Student: How does a helical minibinder grip a site where greasy side chains on helices and strands lie among charged and polar groups? The target is a DsrE/DsrF-like family protein from Picrophilus torridus.

Target sequence: MDRLLIIIVSGDKERAMLGMNFAMHTTIDTKLVLFGPSENLVTEDDDARNMASKLIENGIITTACINYVKDKPAESKLREMRIVLEPVGKIISDYIKDGYVPVTF

Starting binder: NKKISKSEKKFFQQMFEVFEEQFQQMGGVDPDAKPALEELKDFVDNANSAEQFAKAMNMMAYFMIRIFRELRRRRGRRKKKKKKKKS

A model of the two together, with the target as the first chain:
């Protein structure tokens, strides 16, 4: 089974949007995890938030890293978007065990 | 079969560059991947239509999956060898 895990780290809008657009348009079974500056970007930038909301609606984004946003404004905003916050090491390890191949943006 | 815009082509080329960064790191572990990466780059550079770029996205994904699985297979063999020598 061919499965991708896209990990968006970058807070650079152009780079983060590359990864999110890949996830939106690929025909391969794909999940996307937010980790690091991208977690702030999707709560602060209208275009990034709108794309992330579409990916959440499609079940492509379900999780993001708790450790980066804990006790910051982004934590509550990500939870309001219905993202589950967990340690990213566990998130990524679980996906790899399920056959997902990671690609980082 | 519509042609893509100049900005859309630039966007897809930038997407390939991200995959290329990770291929190069893994290519140091699997040198046999280099010719296949060059074929993928040529396909991306010459693609002109939405259909060709959809194919390019799948080729990027399948190539990354192949290389990542080969890397894990090689690491698994190395760990078994070290385990036997250490006992």
């Amino acid at each position: 089974m061919d499965r991708l895990l896209i990990i968006i780290v970058s807070g650079d809008k152009e780079r983060a949007m590359l990864g999110m657009n890949f996830a939106m348009h690929t025909t391969i079974d794909t999940k996307l995890v937010l980790f690091g500056p991208s977690e702030n970007l999707v709560t602060e930038d209208d275009d990034a938030r709108n794309m992330a909301s579409k990916l959440i609606e499609n079940g492509i984004i379900t999780t993001a890293c708790i450790n980066y946003v804990k006790d910051k404004p982004a934590e509550s905003k990500l939870r309001e978007m219905r993202i589950v916050l967990e340690p990213v090491g566990k998130i990524i390890s679980d996906y790899i065990k399920d056959g997902y191949v990671p690609v980082t943006f | 079969n519509k042609k893509i815009s100049k900005s859309e082509k630039k966007f897809f080329q930038q997407m390939f560059e991200v995959f290329e960064e990770q291929f190069q790191q893994m290519g140091g572990v699997d040198p046999d991947a280099k010719p296949a990466l060059e074929e993928l780059k040529d396909f991306v550079d010459n693609a002109n239509s939405a259909e060709q770029f959809a194919k390019a996205m799948n080729m990027m994904a399948y190539f990354m999956i192949r290389i990542f699985r080969e890397l894990r297979r090689r690491r698994g063999r190395r760990k078994k060898k070290k385990k036997k020598k250490k006992s």

Tutor: It has to cover the nonpolar surface while leaving polar groups a partner or access to water. This binder uses helices 1 and 3 for that. All structures and effects here come from computer predictions of the interface, and none is measured in a lab. Each mutant is compared with the parent sequence, the best design so far, and residues are the binder's unless I assign them to the target.

Student: What does E21G+Y62K+I65H do?

Tutor: It ranks worse. In the parent sequence, E21 on helix 1 forms a salt bridge with target R15. On helix 3, Y62 lies against target D2 and I28, and I65 against target D2, L4 and V101. The mutant cannot be placed reliably, so lost charge pairing and nonpolar packing are only likely explanations.

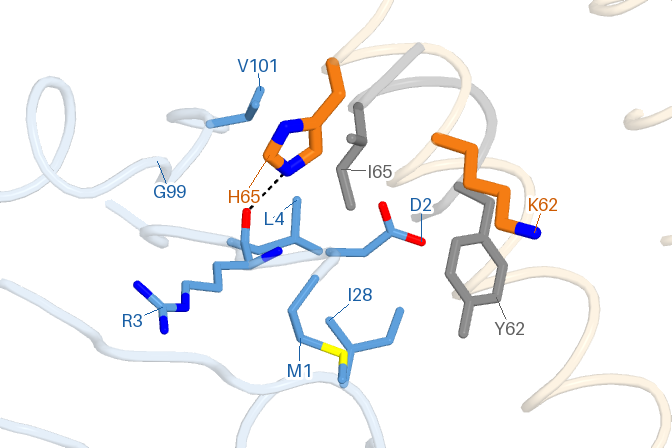
I65H and Y62K near target D2, L4, I28 and V101, with old side chains gray, new ones orange and target residues blue. Only one of the repeated predictions is pictured each time, with dashes for its possible hydrogen bonds; a bond that most other predictions lack is treated as absent in the text.

Student: And Q14D+Q22N?

Tutor: The predicted effect is positive, and both helix 1 mutations carry forward. D14 still touches target L18 but drops the hydrogen bond to target E14. N22 keeps the contact with target V103 and the hydrogen bond to the target's T104 backbone, though it no longer packs against that residue. Shorter side chains seem sufficient, but these contacts don't explain the gain.

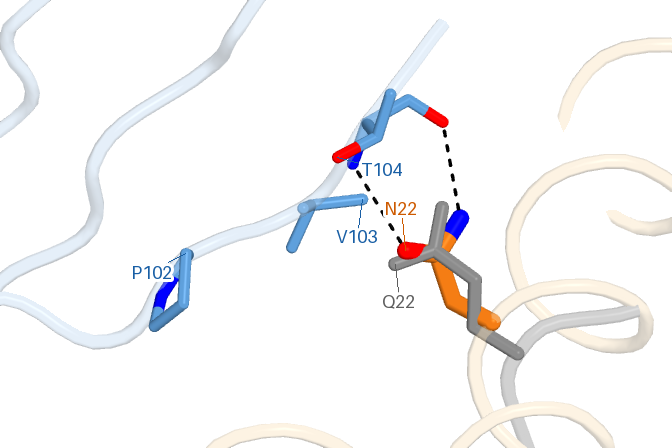
Q22N beside target P102, V103 and T104.

Student: How does D14P+F19L fare?

Tutor: It comes out behind in the prediction. P14 still meets target L18, but L19 loses the phenylalanine's hold on target F22 and V103. Leucine may be too short to span that patch, and proline may also strain helix 1.

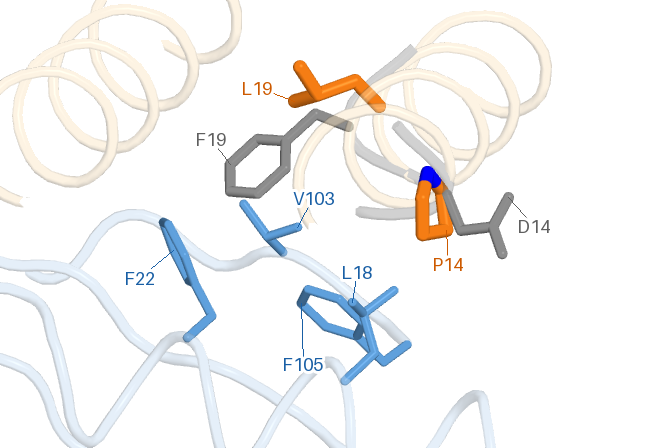
F19L and D14P with target L18, F22, V103 and F105.

Student: What about V18I+N22I?

Tutor: Predicted affinity decreases sharply, and no dependable binding geometry emerges. V18 normally rests against target R15 and F105, where extra bulk might crowd. Isoleucine at 22 also lacks an amide to offer the target's T104 backbone.

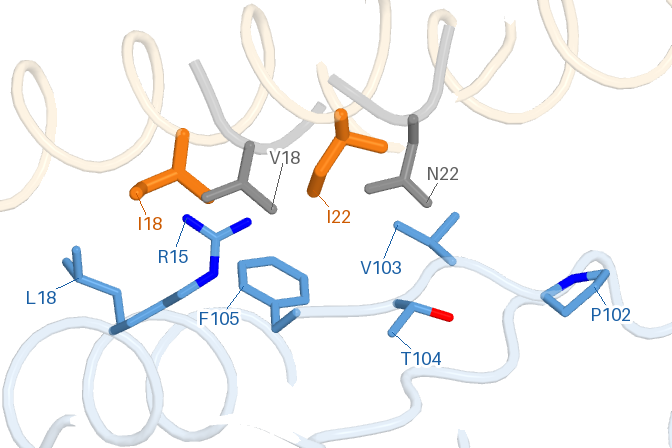
V18I and N22I with target R15, V103, T104 and F105.

Student: What happens with M64L+I65L?

Tutor: It ranks far worse, and its placement is uncertain. In the parent sequence, M64 covers target V103 while I65 reaches target L4 and V101, all on strands. Both replacements remain hydrophobic, which suggests that shape matters as well as greasiness on this surface.

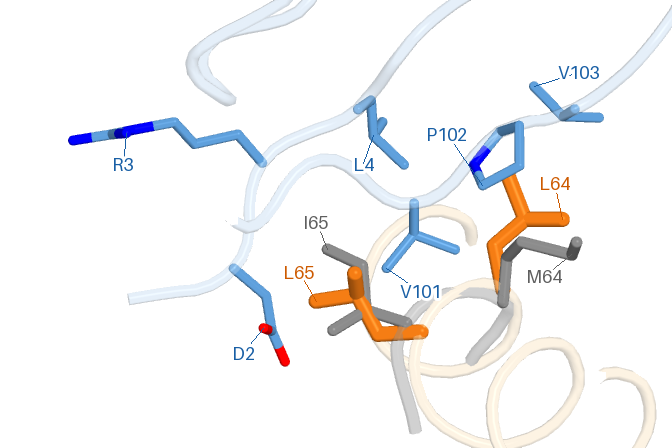
I65L and M64L near target L4, V101 and V103.

Student: And M15L+G28Q+M60Q?

Tutor: That is computed to be strongly unfavorable. L15 keeps methionine's contacts with target L18 and F22 and adds target F105, while A61 loses target I28. Neither loop position 28 nor helix 3 position 60 steadily touches the target, before or after, so the contacts leave this large drop mostly unexplained.

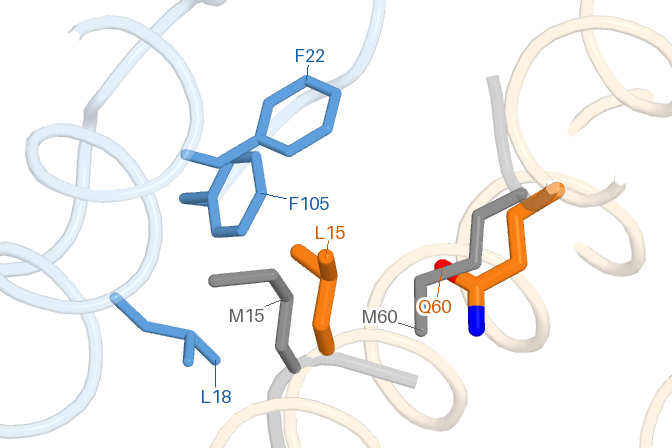
M15L and M60Q with target L18, F22 and F105.

Student: Where does N22M+M57I land?

Tutor: Far behind in the prediction. I57 touches target F22, H25 and T26, just as methionine does. M22 gains target F105 but gives up the hydrogen bond to the target's T104 backbone, perhaps a poor trade. Elsewhere, F19 loses target V103, and D14 comes near the like-charged target E14.

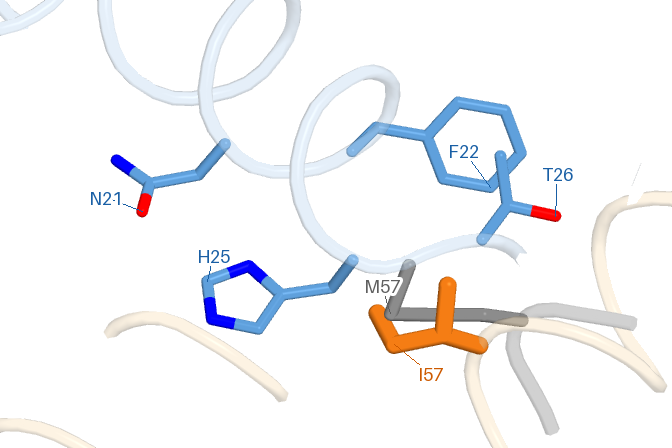
M57I beside target F22, H25 and T26.

Student: What is the effect of E21D+I65N?

Tutor: The predicted effect is strongly negative, with no trustworthy complex to inspect. Aspartate may be too short for the salt bridge to target R15, and asparagine would put a polar amide against the target's nonpolar L4 and V101.

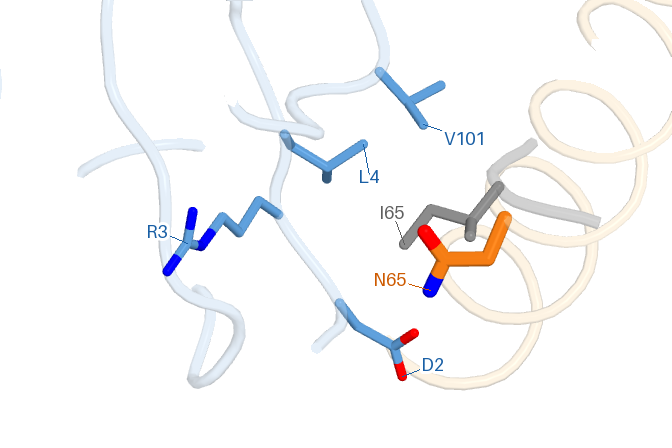
I65N, laid onto the parent sequence's pose, near target D2, L4 and V101.

Student: How about N58Q+I65V+F68Y?

Tutor: It ranks much worse, and its new contacts can't be read with confidence. In the parent sequence, N58 hydrogen-bonds to target T27, and F68 lies on target V101 and P102. A longer amide, an added hydroxyl or a smaller side chain at 65 could each disturb how helix 3 sits.

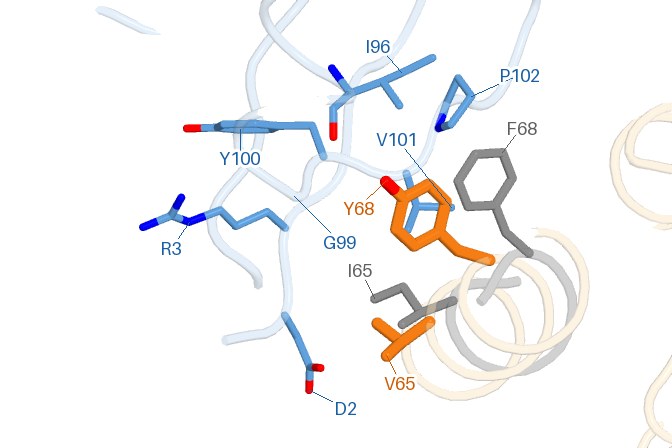
I65V and F68Y, laid onto the parent sequence's pose, near target D2, V101 and P102.

Student: And M57Q+A61W+I65M?

Tutor: Predicted affinity decreases steeply, leaving the docking unresolved. The small A61 sits against target L4 and I28, where tryptophan may not fit. But glutamine also brings polarity toward target F22, and I65 changes again, so the blame can't be assigned.

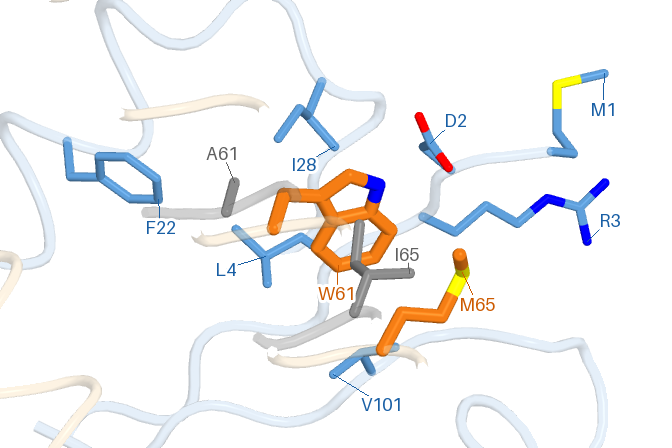
A61W and I65M with target L4, F22, I28 and V101.

Student: What does A54Y+M57V+K80G do?

Tutor: It comes out ahead in the prediction and becomes the parent sequence. A54 has no lasting contact, whereas Y54 packs against target H25 and hydrogen-bonds to it. The smaller V57 keeps target F22 but releases target H25 and T26, and F19 gains target F105. Position 80, farther along helix 3, stays out of contact. Tyrosine plausibly takes over the histidine, though no mutant isolates this.

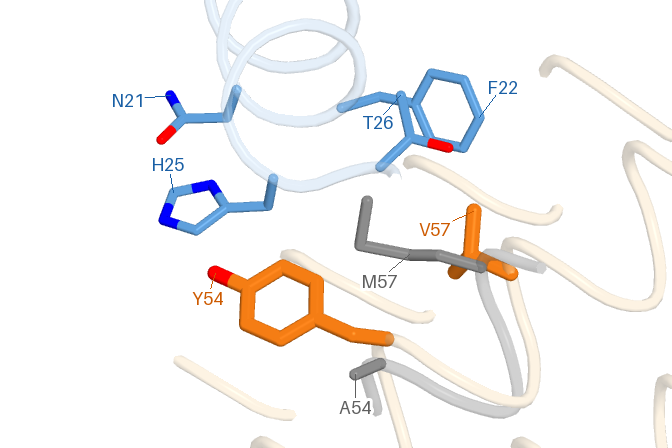
M57V and A54Y beside target F22, H25 and T26.

Student: How does F19L+Y54K compare?

Tutor: It is computed to be highly unfavorable. L19 lets go of target F22, V103 and F105, and K54 fails to replace the tyrosine on target H25. Both rings probably supply broad surfaces that their replacements cannot match.

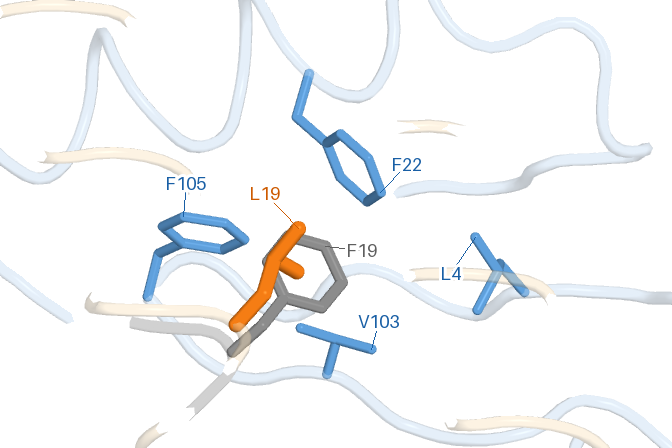
F19L with target L4, F22, V103 and F105.

Student: What about Y62F+R72D?

Tutor: It ranks far worse and has no reliable bound arrangement. Y62 lies against target D2 and I28, while R72 only grazes target I96. The hydroxyl might suit that partly polar loop region, or the charge reversal on helix 3 might be costly; the contacts don't settle it.

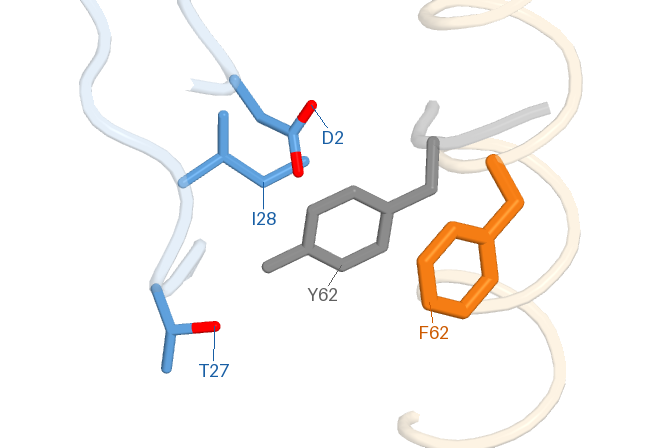
Y62F, laid onto the parent sequence's pose, near target D2, T27 and I28.

Student: And N58D+F68W?

Tutor: Predicted affinity increases, so both are kept. D58 retains asparagine's hydrogen bonds to target T26 and T27, and adds packing and a backbone hydrogen bond with the latter. A carboxylate may suit this loop because it accepts bonds from both hydroxyls and backbone NH groups. W68 covers target V101 and P102 as phenylalanine does, with a larger ring, and could also contribute. Y54 meanwhile loses its hydrogen bond to target H25.

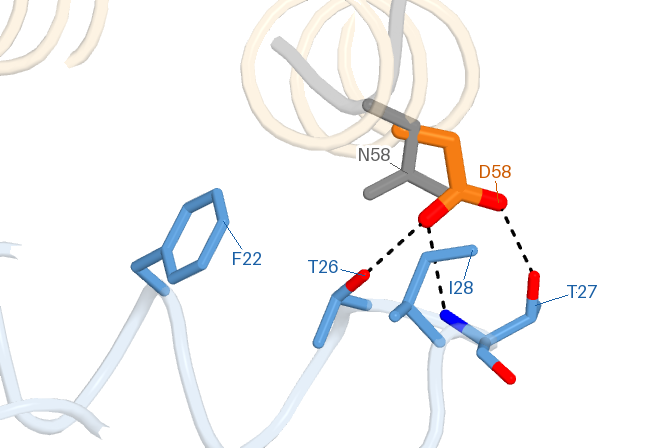
N58D beside target T26, T27 and I28.

Student: What happens with F11M+E21D+M60F?

Tutor: The predicted effect is negative, and large. F11 on helix 1 spans target M17, L18 and N21, but methionine reaches only the leucine. D21 loses the salt bridge to target R15, and position 60 still has no steady partner. Reduced reach at 11 and 21 is a reasonable explanation.

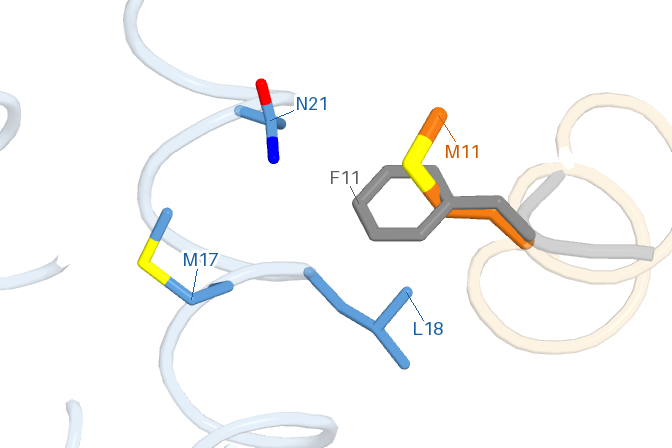
F11M with target M17, L18 and N21.

Student: Where does N48K+L71Y land?

Tutor: It ranks better, and both join the parent sequence. Neither loop position 48 nor helix 3 position 71 holds a target contact, before or after. M15 does pick up target N21, but any benefit seems indirect and its cause is unclear.

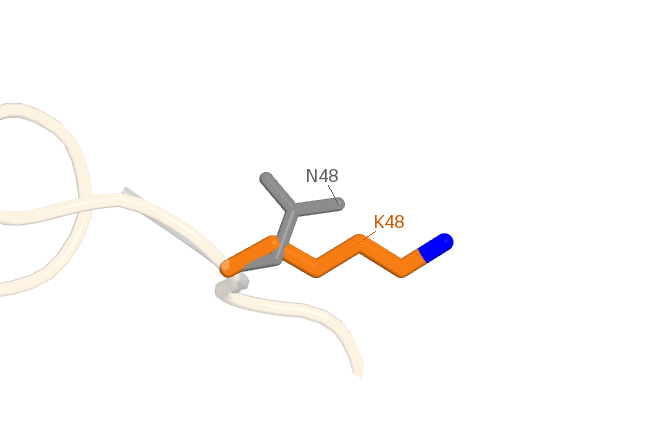
N48K, with no target residue close enough to draw.

Student: How about M15L+Q24R?

Tutor: It comes out far behind in the prediction. L15 keeps target L18 and F22 but trades target N21 for F105, and nearby F11 loses target M17. Position 24 on helix 1 has no stable contact either way. Branched leucine may seat this helix differently from flexible methionine.

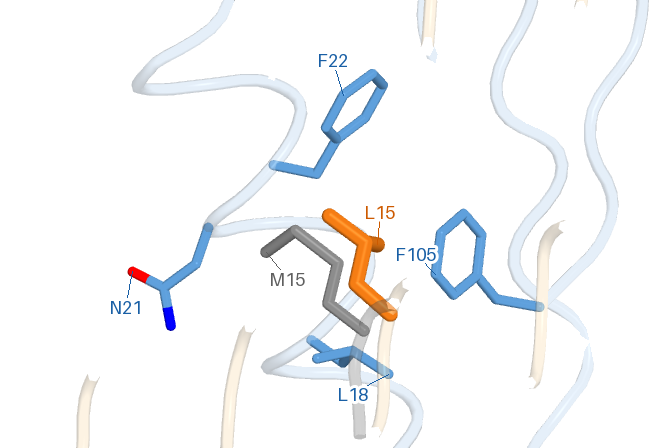
M15L among target L18, N21, F22 and F105.

Student: And N1S+M15L?

Tutor: It is computed to be unfavorable. Position 1 stays off the interface, while L15 loses target L18 and N21 and gains target F105. F11 again loses target M17. Every mutant containing M15L falls behind, whatever accompanies it, which points toward the leucine without proving it.

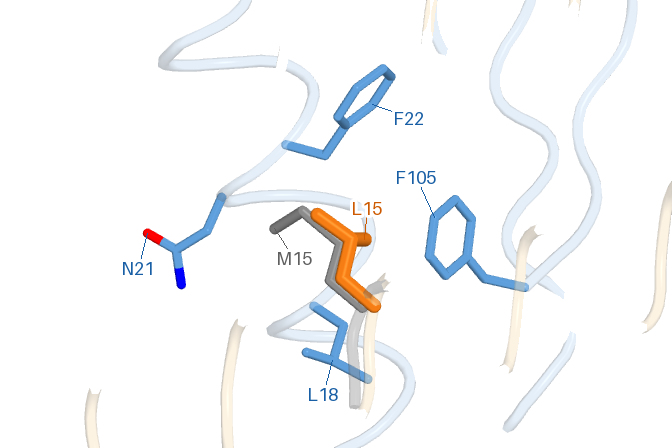
M15L beside target L18, N21, F22 and F105.

Student: Which design is best overall?

Tutor: The one carrying Q14D+Q22N+N48K+A54Y+M57V+N58D+F68W+L71Y+K80G. It ranks far better than the start, and its interface is predicted with confidence.

Final binder: NKKISKSEKKFFQDMFEVFEENFQQMGGVDPDAKPALEELKDFVDNAKSAEQFYKAVDMMAYFMIRIWREYRRRRGRRKGKKKKKKS

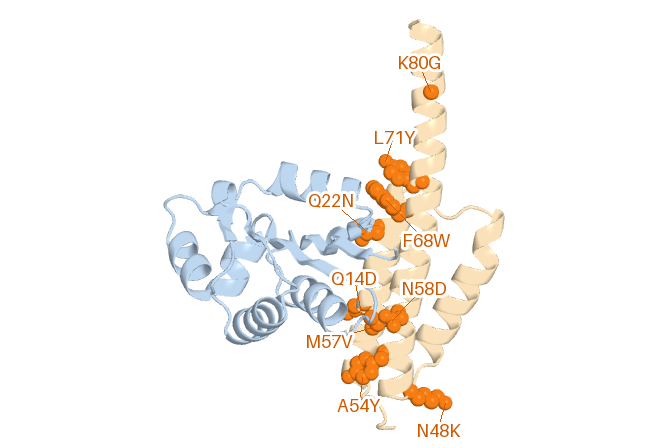
The whole final complex, with the target pale blue, the binder pale orange and side chains that differ from the start as orange spheres.

Student: So what does this target want from a binder?

Tutor: On helix 1, the predictions favor aromatic F11 and F19, flexible M15 and compact V18 over the patch around target L18, F22 and F105. Beside them belong a glutamate at 21, long enough to reach target R15, and an amide at 22 for the target's T104 backbone.

On helix 3, they favor tyrosine at 54 against target H25, valine at 57 on target F22, and aspartate at 58 for the threonine loop. Small A61, aromatic Y62 and hydrophobic M64, I65 and W68 complete the face, with the last three covering the target's strands.

The predictions argue against leucine at 15 or 19, shortening E21, nonpolar residues at 22, bulk at 61 and replacing I65, even conservatively. Since the mutations come in groups, each of these preferences is an inference, firmest where it recurs with different partners.